Nanobody designs against a Bacillus cereus Cpl-7 domain protein

The target is a Cpl-7 lysozyme C-terminal domain-containing protein from Bacillus cereus, possibly just one domain of it.

Target sequence: MSNMDKVAAGILNAFNIQSGNSTSTPNKTNEQIADEVINGKWGNGEDRKNRLRAAGYDPAVIQALVNKKLS

Starting nanobody (VHH): QVQLVESGGGLVQPGGSLRLSCAASRSLSYIILAGWYRQAPGKERESVASHGPYGNTYYADSVKGRFTISRDNAKNTVYLQMNSLKPEDTAVYYCTTEDLTSERTSWGQGTQVTVSS

The predicted pose of the binder on its target:
Amino acid sequence: MSNMDKVAAGILNAFNIQSGNSTSTPNKTNEQIADEVINGKWGNGEDRKNRLRAAGYDPAVIQALVNKKLS
Amino acid sequence: QVQLVESGGGLVQPGGSLRLSCAASRSLSYIILAGWYRQAPGKERESVASHGPYGNTYYADSVKGRFTISRDNAKNTVYLQMNSLKPEDTAVYYCTTEDLTSERTSWGQGTQVTVSS
Repeated sequence: MSNMDKVAAGILNAFNIQSGNSTSTPNKTNEQIADEVINGKWGNGEDRKNRLRAAGYDPAVIQALVNKKLS
Repeated sequence: QVQLVESGGGLVQPGGSLRLSCAASRSLSYIILAGWYRQAPGKERESVASHGPYGNTYYADSVKGRFTISRDNAKNTVYLQMNSLKPEDTAVYYCTTEDLTSERTSWGQGTQVTVSS
């Protein structure tokens, strides 16, 4: 895991992660992910949503940013 | 709803080339994310290449350097140039387009690509 992954875990729930157990956490900002979606990195449709969830991102939040960037 | 029709699939020798075409029933102008997916027997469908509304492209590592996605908005067509084909490229290839703001995704019926000696 990169240092950014550790920071993301601390931001989300420091109290729940104090034991060193970790969950999948985002290592990029939602803004950066939205740019990658527009470039096609995350695929299409439900495939994209599944891949975003697996990487620790909320597809609805990302989609809102995508819509804003394309408006 | 956009209808998508793929063509250009077939049987080809290892090392050969094919060009897939995907004709869309209406304009592929701005905000459309075009892509190609493939599904090999017994495997899940996977993304192969994507072409964003601003011209950026993305490729799966397994095809990078060998495949090229392009689009011609005037012809409402998306292409996948496949070079240096390998047996592991054997799959049904699906064209997809998505209106990124509505999350509406359209899929073609697929075209078979078989790489075999």

The target site includes loop residues Gly40, Lys41, Gly43, Asn44 and Gly45. Helices contribute nonpolar side chains such as Ile38 and Leu70, and polar or charged ones such as Asn39, Asp47, Arg48, Lys49 and Gln63.

None of these binders has been made or tested, so all structures and outcomes are computed. Numbering is sequential along each chain, and CDR1 to CDR3 are the nanobody's binding loops. Each design adds swaps to the template, the best design so far, and is compared with it.

1. What follows from p.Tyr54Ile/p.Thr96Asn? In CDR2, Tyr54 rests against target Ile38 and Leu70, while Thr96 in CDR3 grazes target Asn44. Prediction: Computed binding goes down sharply, and no reliable pose emerges. Either a branched isoleucine or a more polar asparagine may fit badly here.

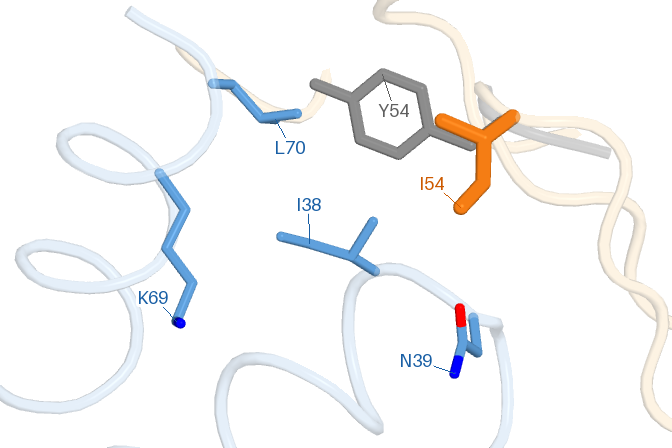
The p.Tyr54Ile swap laid onto the template's pose, with the old side chain gray, the new one orange and target residues, including Ile38 and Leu70, blue. Throughout, dashed lines are the polar contacts of just the one model drawn; the description keeps to bonds found in a majority of the models.

2. How does p.Tyr58Met/p.Thr96Ser fare? Tyr58 in CDR2 lies against target Gly40 and Lys41, and binder Thr96 skims target Asn44. Prediction: It scores far below the template and cannot be placed with confidence. Flexible methionine may be a poor substitute for a flat ring, though the serine could also contribute.

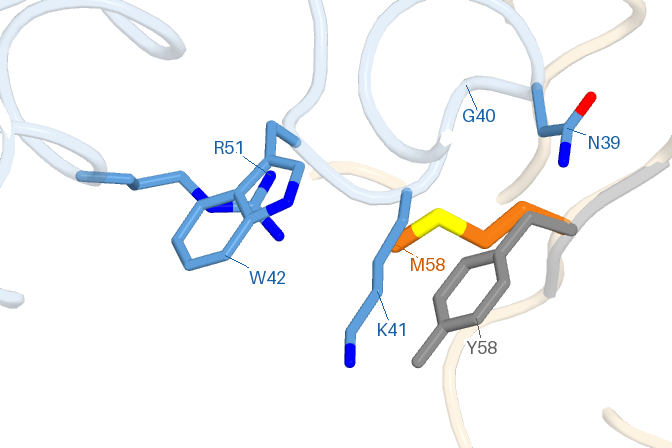
The p.Tyr58Met swap on the template's pose, near target Gly40 and Lys41.

3. What does p.Leu33Val/p.Asn56Ser do? Leu33 in CDR1 touches target Gly40 and Asn44, hydrogen-bonding to the latter through its backbone. Asn56 in CDR2 meets target Asn39. Prediction: This is a much poorer predicted binder, with an uncertain pose. Both side chains shorten and may no longer reach their partners.

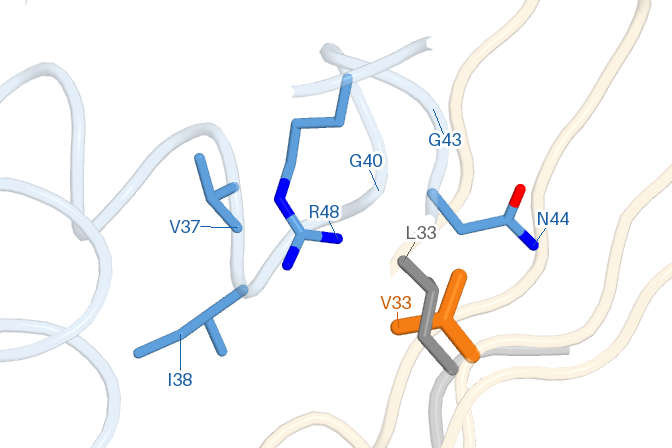
The p.Leu33Val swap beside target Gly40 and Asn44.

4. Where does p.Ser50Tyr/p.Asn56His rank? In CDR2, Ser50 hydrogen-bonds to the backbone of target Gly40, and Asn56 touches target Asn39. Prediction: It scores about level, so the template stays. Binder Tyr50 and His56 hydrogen-bond to target Asn44 and Asn39, respectively. However, binder Leu33 and framework Tyr37 lose contacts with Asn44, which may cancel the gains.

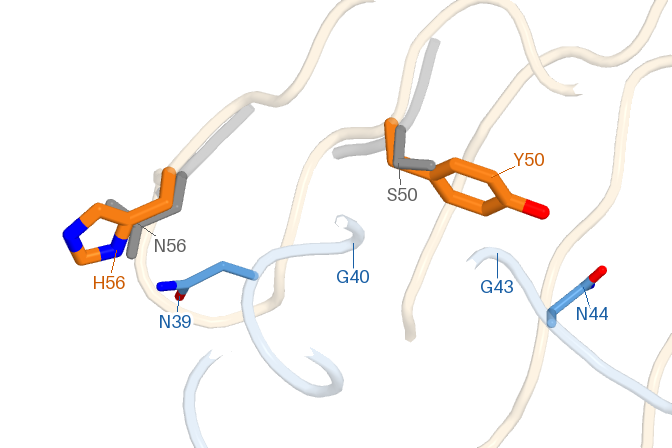
The p.Ser50Tyr/p.Asn56His swaps with target Asn39, Gly40 and Asn44.

5. What happens with p.Tyr54Leu/p.Thr101Val? Binder Tyr54 covers target Ile38 and Leu70, and Thr101 in CDR3 also meets Leu70. Prediction: Computed binding goes up sharply, and this becomes the template. Binder Leu54 keeps only the Ile38 contact, while Val101 rests on Leu70. Replacing threonine's hydroxyl with a methyl plausibly suits that nonpolar neighbor, although neither swap is tested alone.

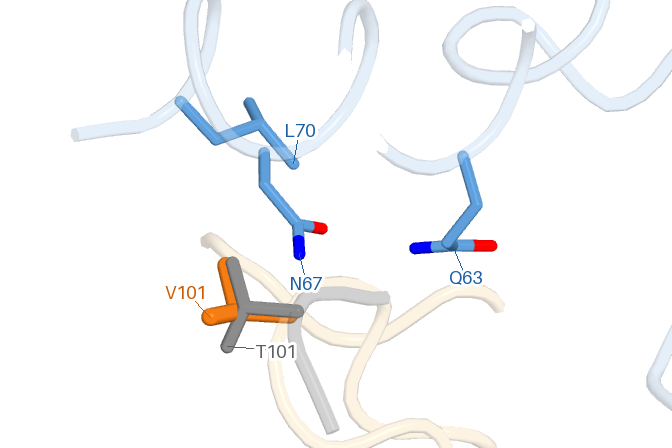
The p.Thr101Val swap near target Gln63, Asn67 and Leu70.

6. How does p.Leu33Ser/p.Thr57Asn compare? Binder Leu33 sits against target Gly40 and Asn44, while Thr57 in CDR2 brushes target Asn39. Prediction: It is far inferior by the score, with no dependable pose. Small, polar serine probably leaves leucine's space unfilled, consistent with the valine in design 3.

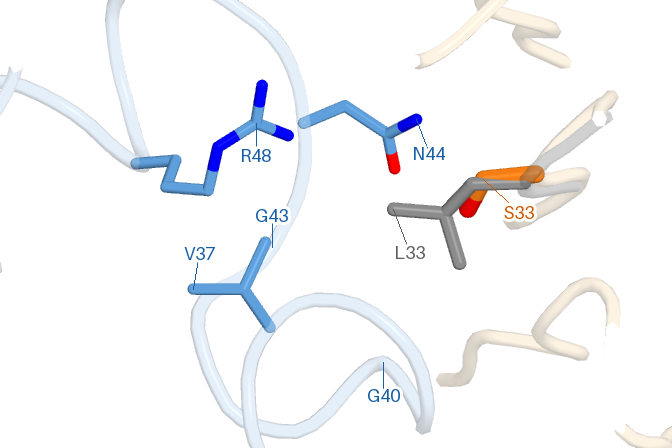
The p.Leu33Ser swap on the template's pose, near target Gly40 and Asn44.

7. What is the effect of p.Gly52Arg/p.Tyr58Glu? In CDR2, Gly52 grazes target Ile38 and Asn39, and Tyr58 lies along target Asn39, Gly40 and Lys41. Prediction: The pair is predicted to diminish binding greatly, leaving the pose unresolved. Arginine may crowd a spot that held no side chain, and glutamate lacks tyrosine's flat surface.

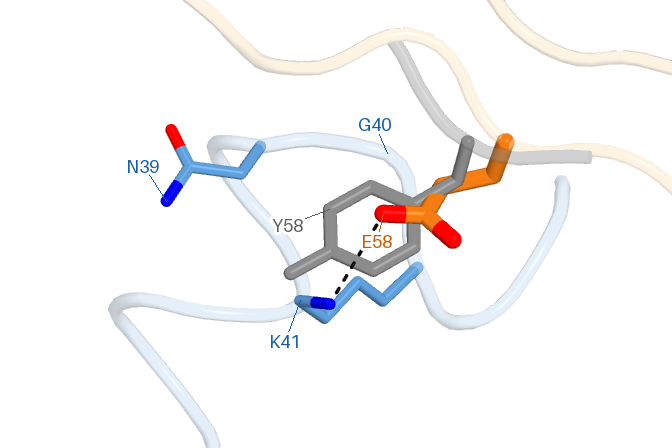
The p.Tyr58Glu swap beside target Asn39, Gly40 and Lys41.

8. What comes of p.Tyr30Ala/p.Tyr58His? Tyr30 in CDR1 has no lasting target contact, whereas binder Tyr58 spans target Asn39 to Lys41. Prediction: The design scores above the template and replaces it. Binder His58 holds target Gly40 and Lys41, suggesting that a smaller ring suffices. Binder Ala30 stays free, Val101 gains target Asn67, and Leu33 loses target Gly40. These contacts do not clearly explain the gain.

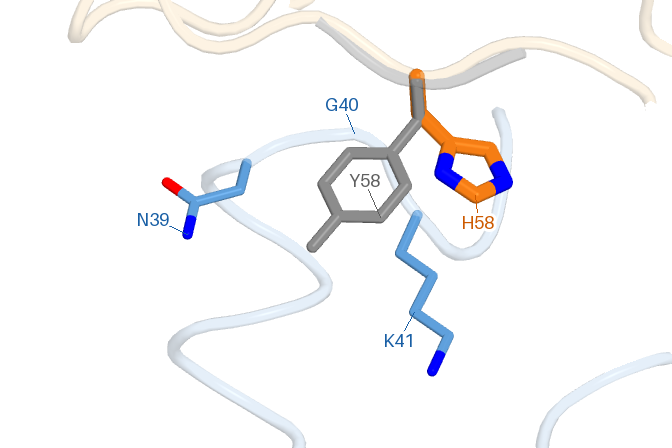
The p.Tyr58His swap beside target Asn39, Gly40 and Lys41.

9. How does p.Asn56Gly/p.Val101Thr turn out? Binder Asn56 meets target Asn39, and binder Val101 touches target Asn67 and Leu70. Prediction: Computed binding goes down steeply. Gly56 hardly reaches Asn39, Thr101 keeps only Leu70, and binder Thr96 loses its packing against target Asn44. This fits a preference for nonpolar valine at 101, though glycine may also loosen CDR2.

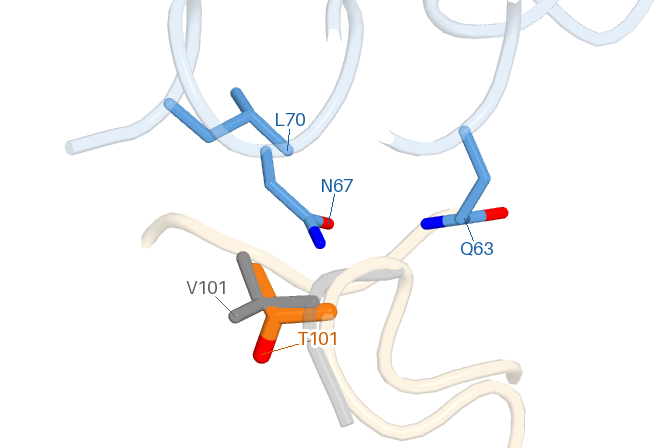
The p.Val101Thr swap near target Asn67 and Leu70.

10. What does p.Leu100Met/p.Val101Phe bring? In CDR3, Leu100 contacts target Ile38 and Leu70, and its backbone hydrogen-bonds to target Gln63. Neighboring Val101 meets target Asn67 and Leu70. Prediction: It scores far below the template. Met100 trades target Ile38 for Val37, while Phe101 adds target Ser71. Shape may matter more on this patch than extra nonpolar bulk.

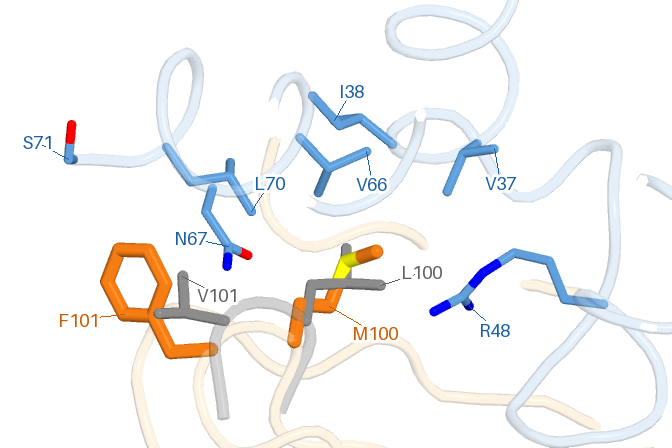
The p.Leu100Met/p.Val101Phe swaps among target Val37, Ile38, Leu70 and Ser71.

11. Where does p.Ile31Ser/p.Ile32Thr/p.Asn56Ile land? In CDR1, Ile31 touches target Leu70 and Ile32 has no consistent target partner. Binder Asn56 meets target Asn39. Prediction: This is a better predicted binder and becomes the template. Ile56 keeps the Asn39 contact, Thr32 stays free, and Ser31 only grazes Leu70, which binder Pro53 now reaches. Binder Val101 loses target Asn67. A less greasy CDR1 or better packing at 56 might help, but the effects cannot be separated.

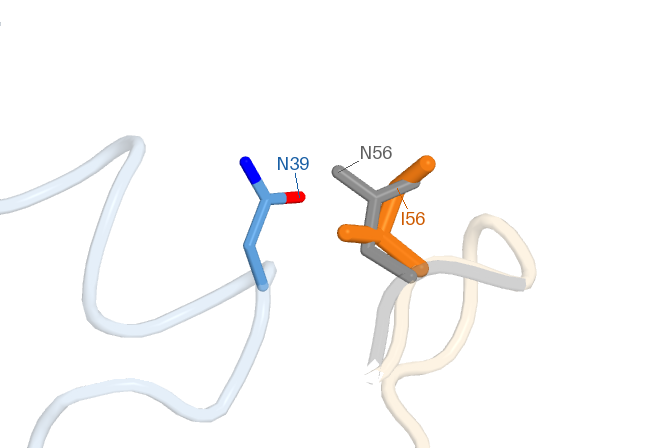
The p.Asn56Ile swap next to target Asn39.

12. How does p.Leu54Phe/p.Glu103Val perform? Binder Leu54 rests on target Ile38. Glu103 in CDR3 forms a salt bridge with target Lys49 and touches target Gln63. Prediction: It is inferior by the score. Phe54 adds target Leu70, but Val103 loses the salt bridge, and binder Leu33 and Glu98 lose hydrogen bonds to target Asn44. The polar losses may outweigh the added packing.

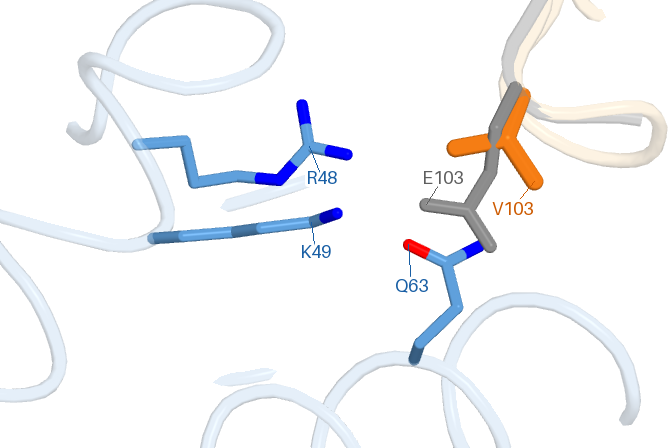
The p.Glu103Val swap near target Arg48, Lys49 and Gln63.

13. What results from p.Pro53Met/p.Leu100Met? Pro53 in CDR2 and Leu100 in CDR3 both press against target Ile38 and Leu70. Prediction: Computed binding goes down a long way. Met53 adds a backbone hydrogen bond with Ile38, but Met100 leaves Ile38 for target Arg48 and Val66 and loses its bond to target Gln63. Packing on target Gly40 and Asn44 also thins, suggesting that the methionines shift the whole interface.

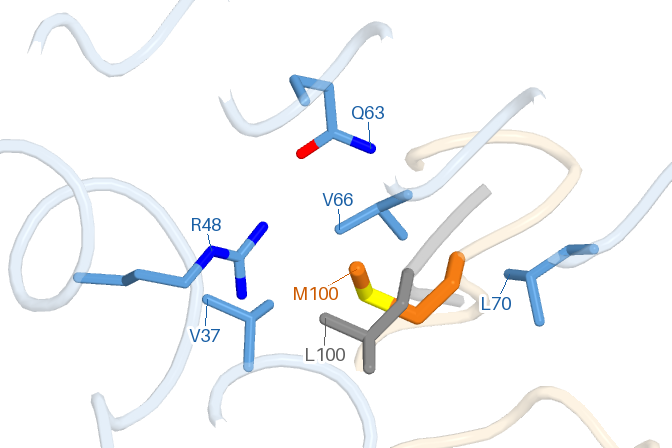
The p.Leu100Met swap near target Arg48, Val66 and Leu70, with the template laid onto the new pose.

14. How does p.Thr57Asn/p.Thr96Ser/p.Glu98Ser score? Binder Thr57 brushes target Asn39, and binder Thr96 touches target Asn44. Glu98 in CDR3 hydrogen-bonds to target Asn44 and the Gly45 backbone, and pairs with target Arg48. Prediction: It scores far below the template. Asn57 remains marginal, Ser96 hydrogen-bonds to Asn44, and Ser98 merely touches it. Losing glutamate's salt bridge and hydrogen bonds is the likeliest cost.

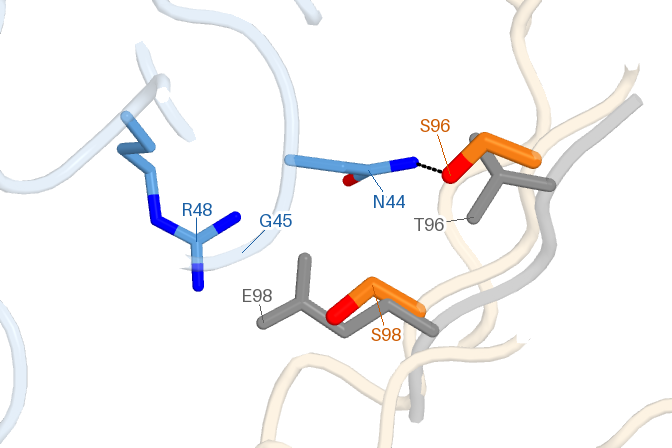
The p.Thr96Ser/p.Glu98Ser swaps with target Asn44, Gly45 and Arg48.

15. What about p.Glu103Gln/p.Thr105Ser? In CDR3, Glu103 pairs with target Lys49 and touches target Gln63, while Thr105 makes no persistent contact. Prediction: Computed binding is essentially unchanged, and the template stays. Gln103 keeps the Gln63 contact without the salt bridge, and Ser105 remains free. The charge may be dispensable, or a new hydrogen bond from the binder's Val101 backbone to target Asn67 may compensate.

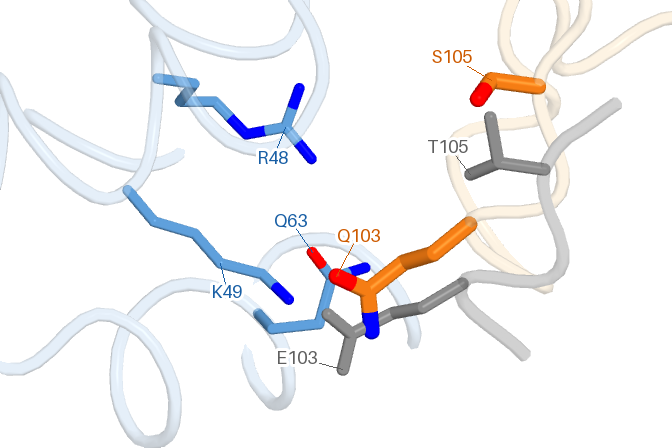
The p.Glu103Gln/p.Thr105Ser swaps with target Arg48, Lys49 and Gln63.

16. What does p.Leu54Met/p.Glu98Leu do? Binder Leu54 contacts target Ile38, and binder Glu98 links target Asn44, Gly45 and Arg48. Prediction: This is a far poorer predicted binder, lacking a trustworthy pose. Leucine's side chain can neither accept hydrogen bonds nor balance arginine's charge, which probably matters more than the methionine.

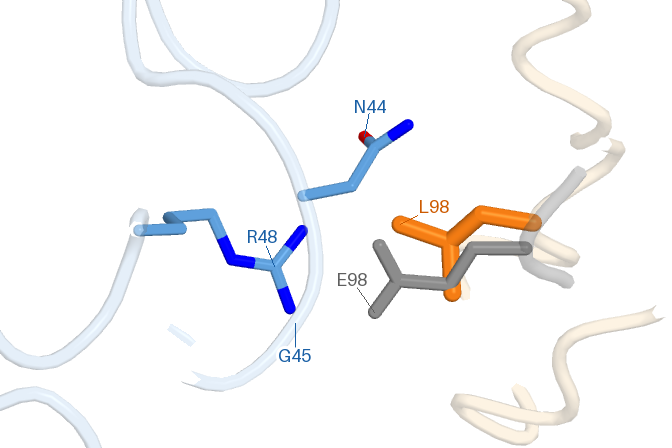
The p.Glu98Leu swap near target Asn44, Gly45 and Arg48.

17. How does p.Thr96Met/p.Glu103Asn fare? Binder Thr96 sits against target Asn44, and binder Glu103 engages target Lys49 and Gln63. Prediction: It is greatly inferior by the score. Met96 still touches Asn44, and Asn103 hydrogen-bonds to Gln63 without the salt bridge. Binder Tyr37 loses its packing against target Asp47, hinting that bulky methionine disturbs its surroundings.

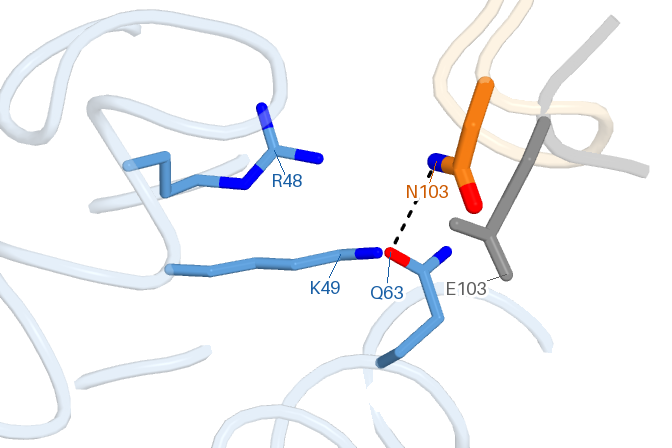
The p.Glu103Asn swap beside target Lys49 and Gln63.

18. What happens with p.Gly52Ser/p.Glu98Arg? Binder Gly52 skims target Ile38, and binder Glu98 bonds with target Asn44, Gly45 and Arg48. Prediction: The swaps are predicted to diminish binding severely, and no convincing pose forms. The new arginine would likely repel target Arg48, while serine may add crowding.

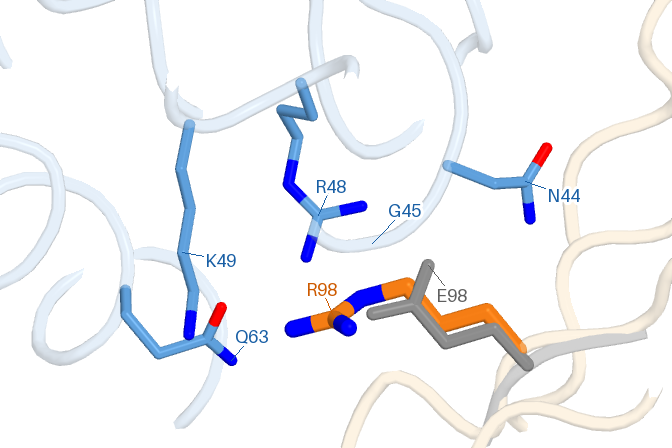
The p.Glu98Arg swap on the template's pose, near target Asn44, Gly45 and Arg48.

19. Where does p.Ser31Leu/p.Glu103Thr rank? Binder Ser31 grazes target Leu70, and binder Glu103 meets target Lys49 and Gln63. Prediction: It scores below the template. Leu31 settles against Leu70 as binder Pro53 loses that contact, and Thr103 keeps only Gln63. Hydrogen bonding to target Asn44 shifts from binder Leu33 to Tyr37 and Thr96. Since glutamine is tolerated at 103, threonine's short, branched shape may matter more than the lost charge.

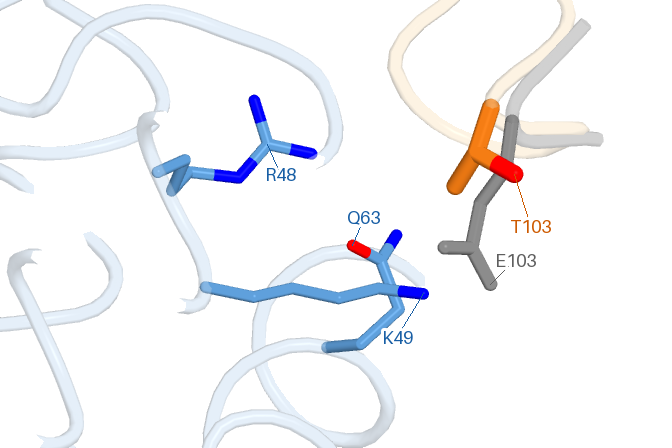
The p.Glu103Thr swap near target Arg48, Lys49 and Gln63.

The best overall is design 11, a far better predicted binder than the start, with a confidently modelled interface. It carries p.Tyr30Ala/p.Ile31Ser/p.Ile32Thr/p.Tyr54Leu/p.Asn56Ile/p.Tyr58His/p.Thr101Val.

Final sequence: QVQLVESGGGLVQPGGSLRLSCAASRSLSASTLAGWYRQAPGKERESVASHGPLGITHYADSVKGRFTISRDNAKNTVYLQMNSLKPEDTAVYYCTTEDLVSERTSWGQGTQVTVSS

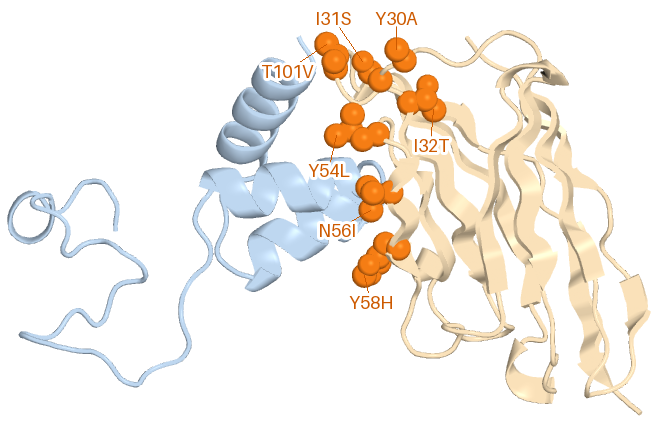
The final complex, with the target pale blue, the binder pale orange and side chains that differ from the start as orange spheres.

Because the swaps always come in groups, preferences at single positions are inferences. Around target Asn44 and Arg48, the predictions favor a binder with acidic Glu98, supported by Leu33, compact Thr96 and framework Tyr37, which also hydrogen-bonds to target Asp47. Over target Ile38 and Leu70, they favor moderately sized nonpolar side chains: Pro53, Leu54, Leu100 and Val101. Along target Asn39 to Lys41, they favor a ring such as histidine at binder position 58, a hydrogen-bonding side chain at 50, and enough bulk at 56 to reach the surface. Near target Lys49 and Gln63, long, polar glutamate or glutamine suits position 103.

The predictions disfavor designs that remove or reverse the charge at binder position 98, shorten 33, 56 or 103, enlarge Gly52, replace Thr96, or put methionine at 100. Added contacts tend not to improve computed binding when the existing hold on the target's Asn44 loop is disturbed.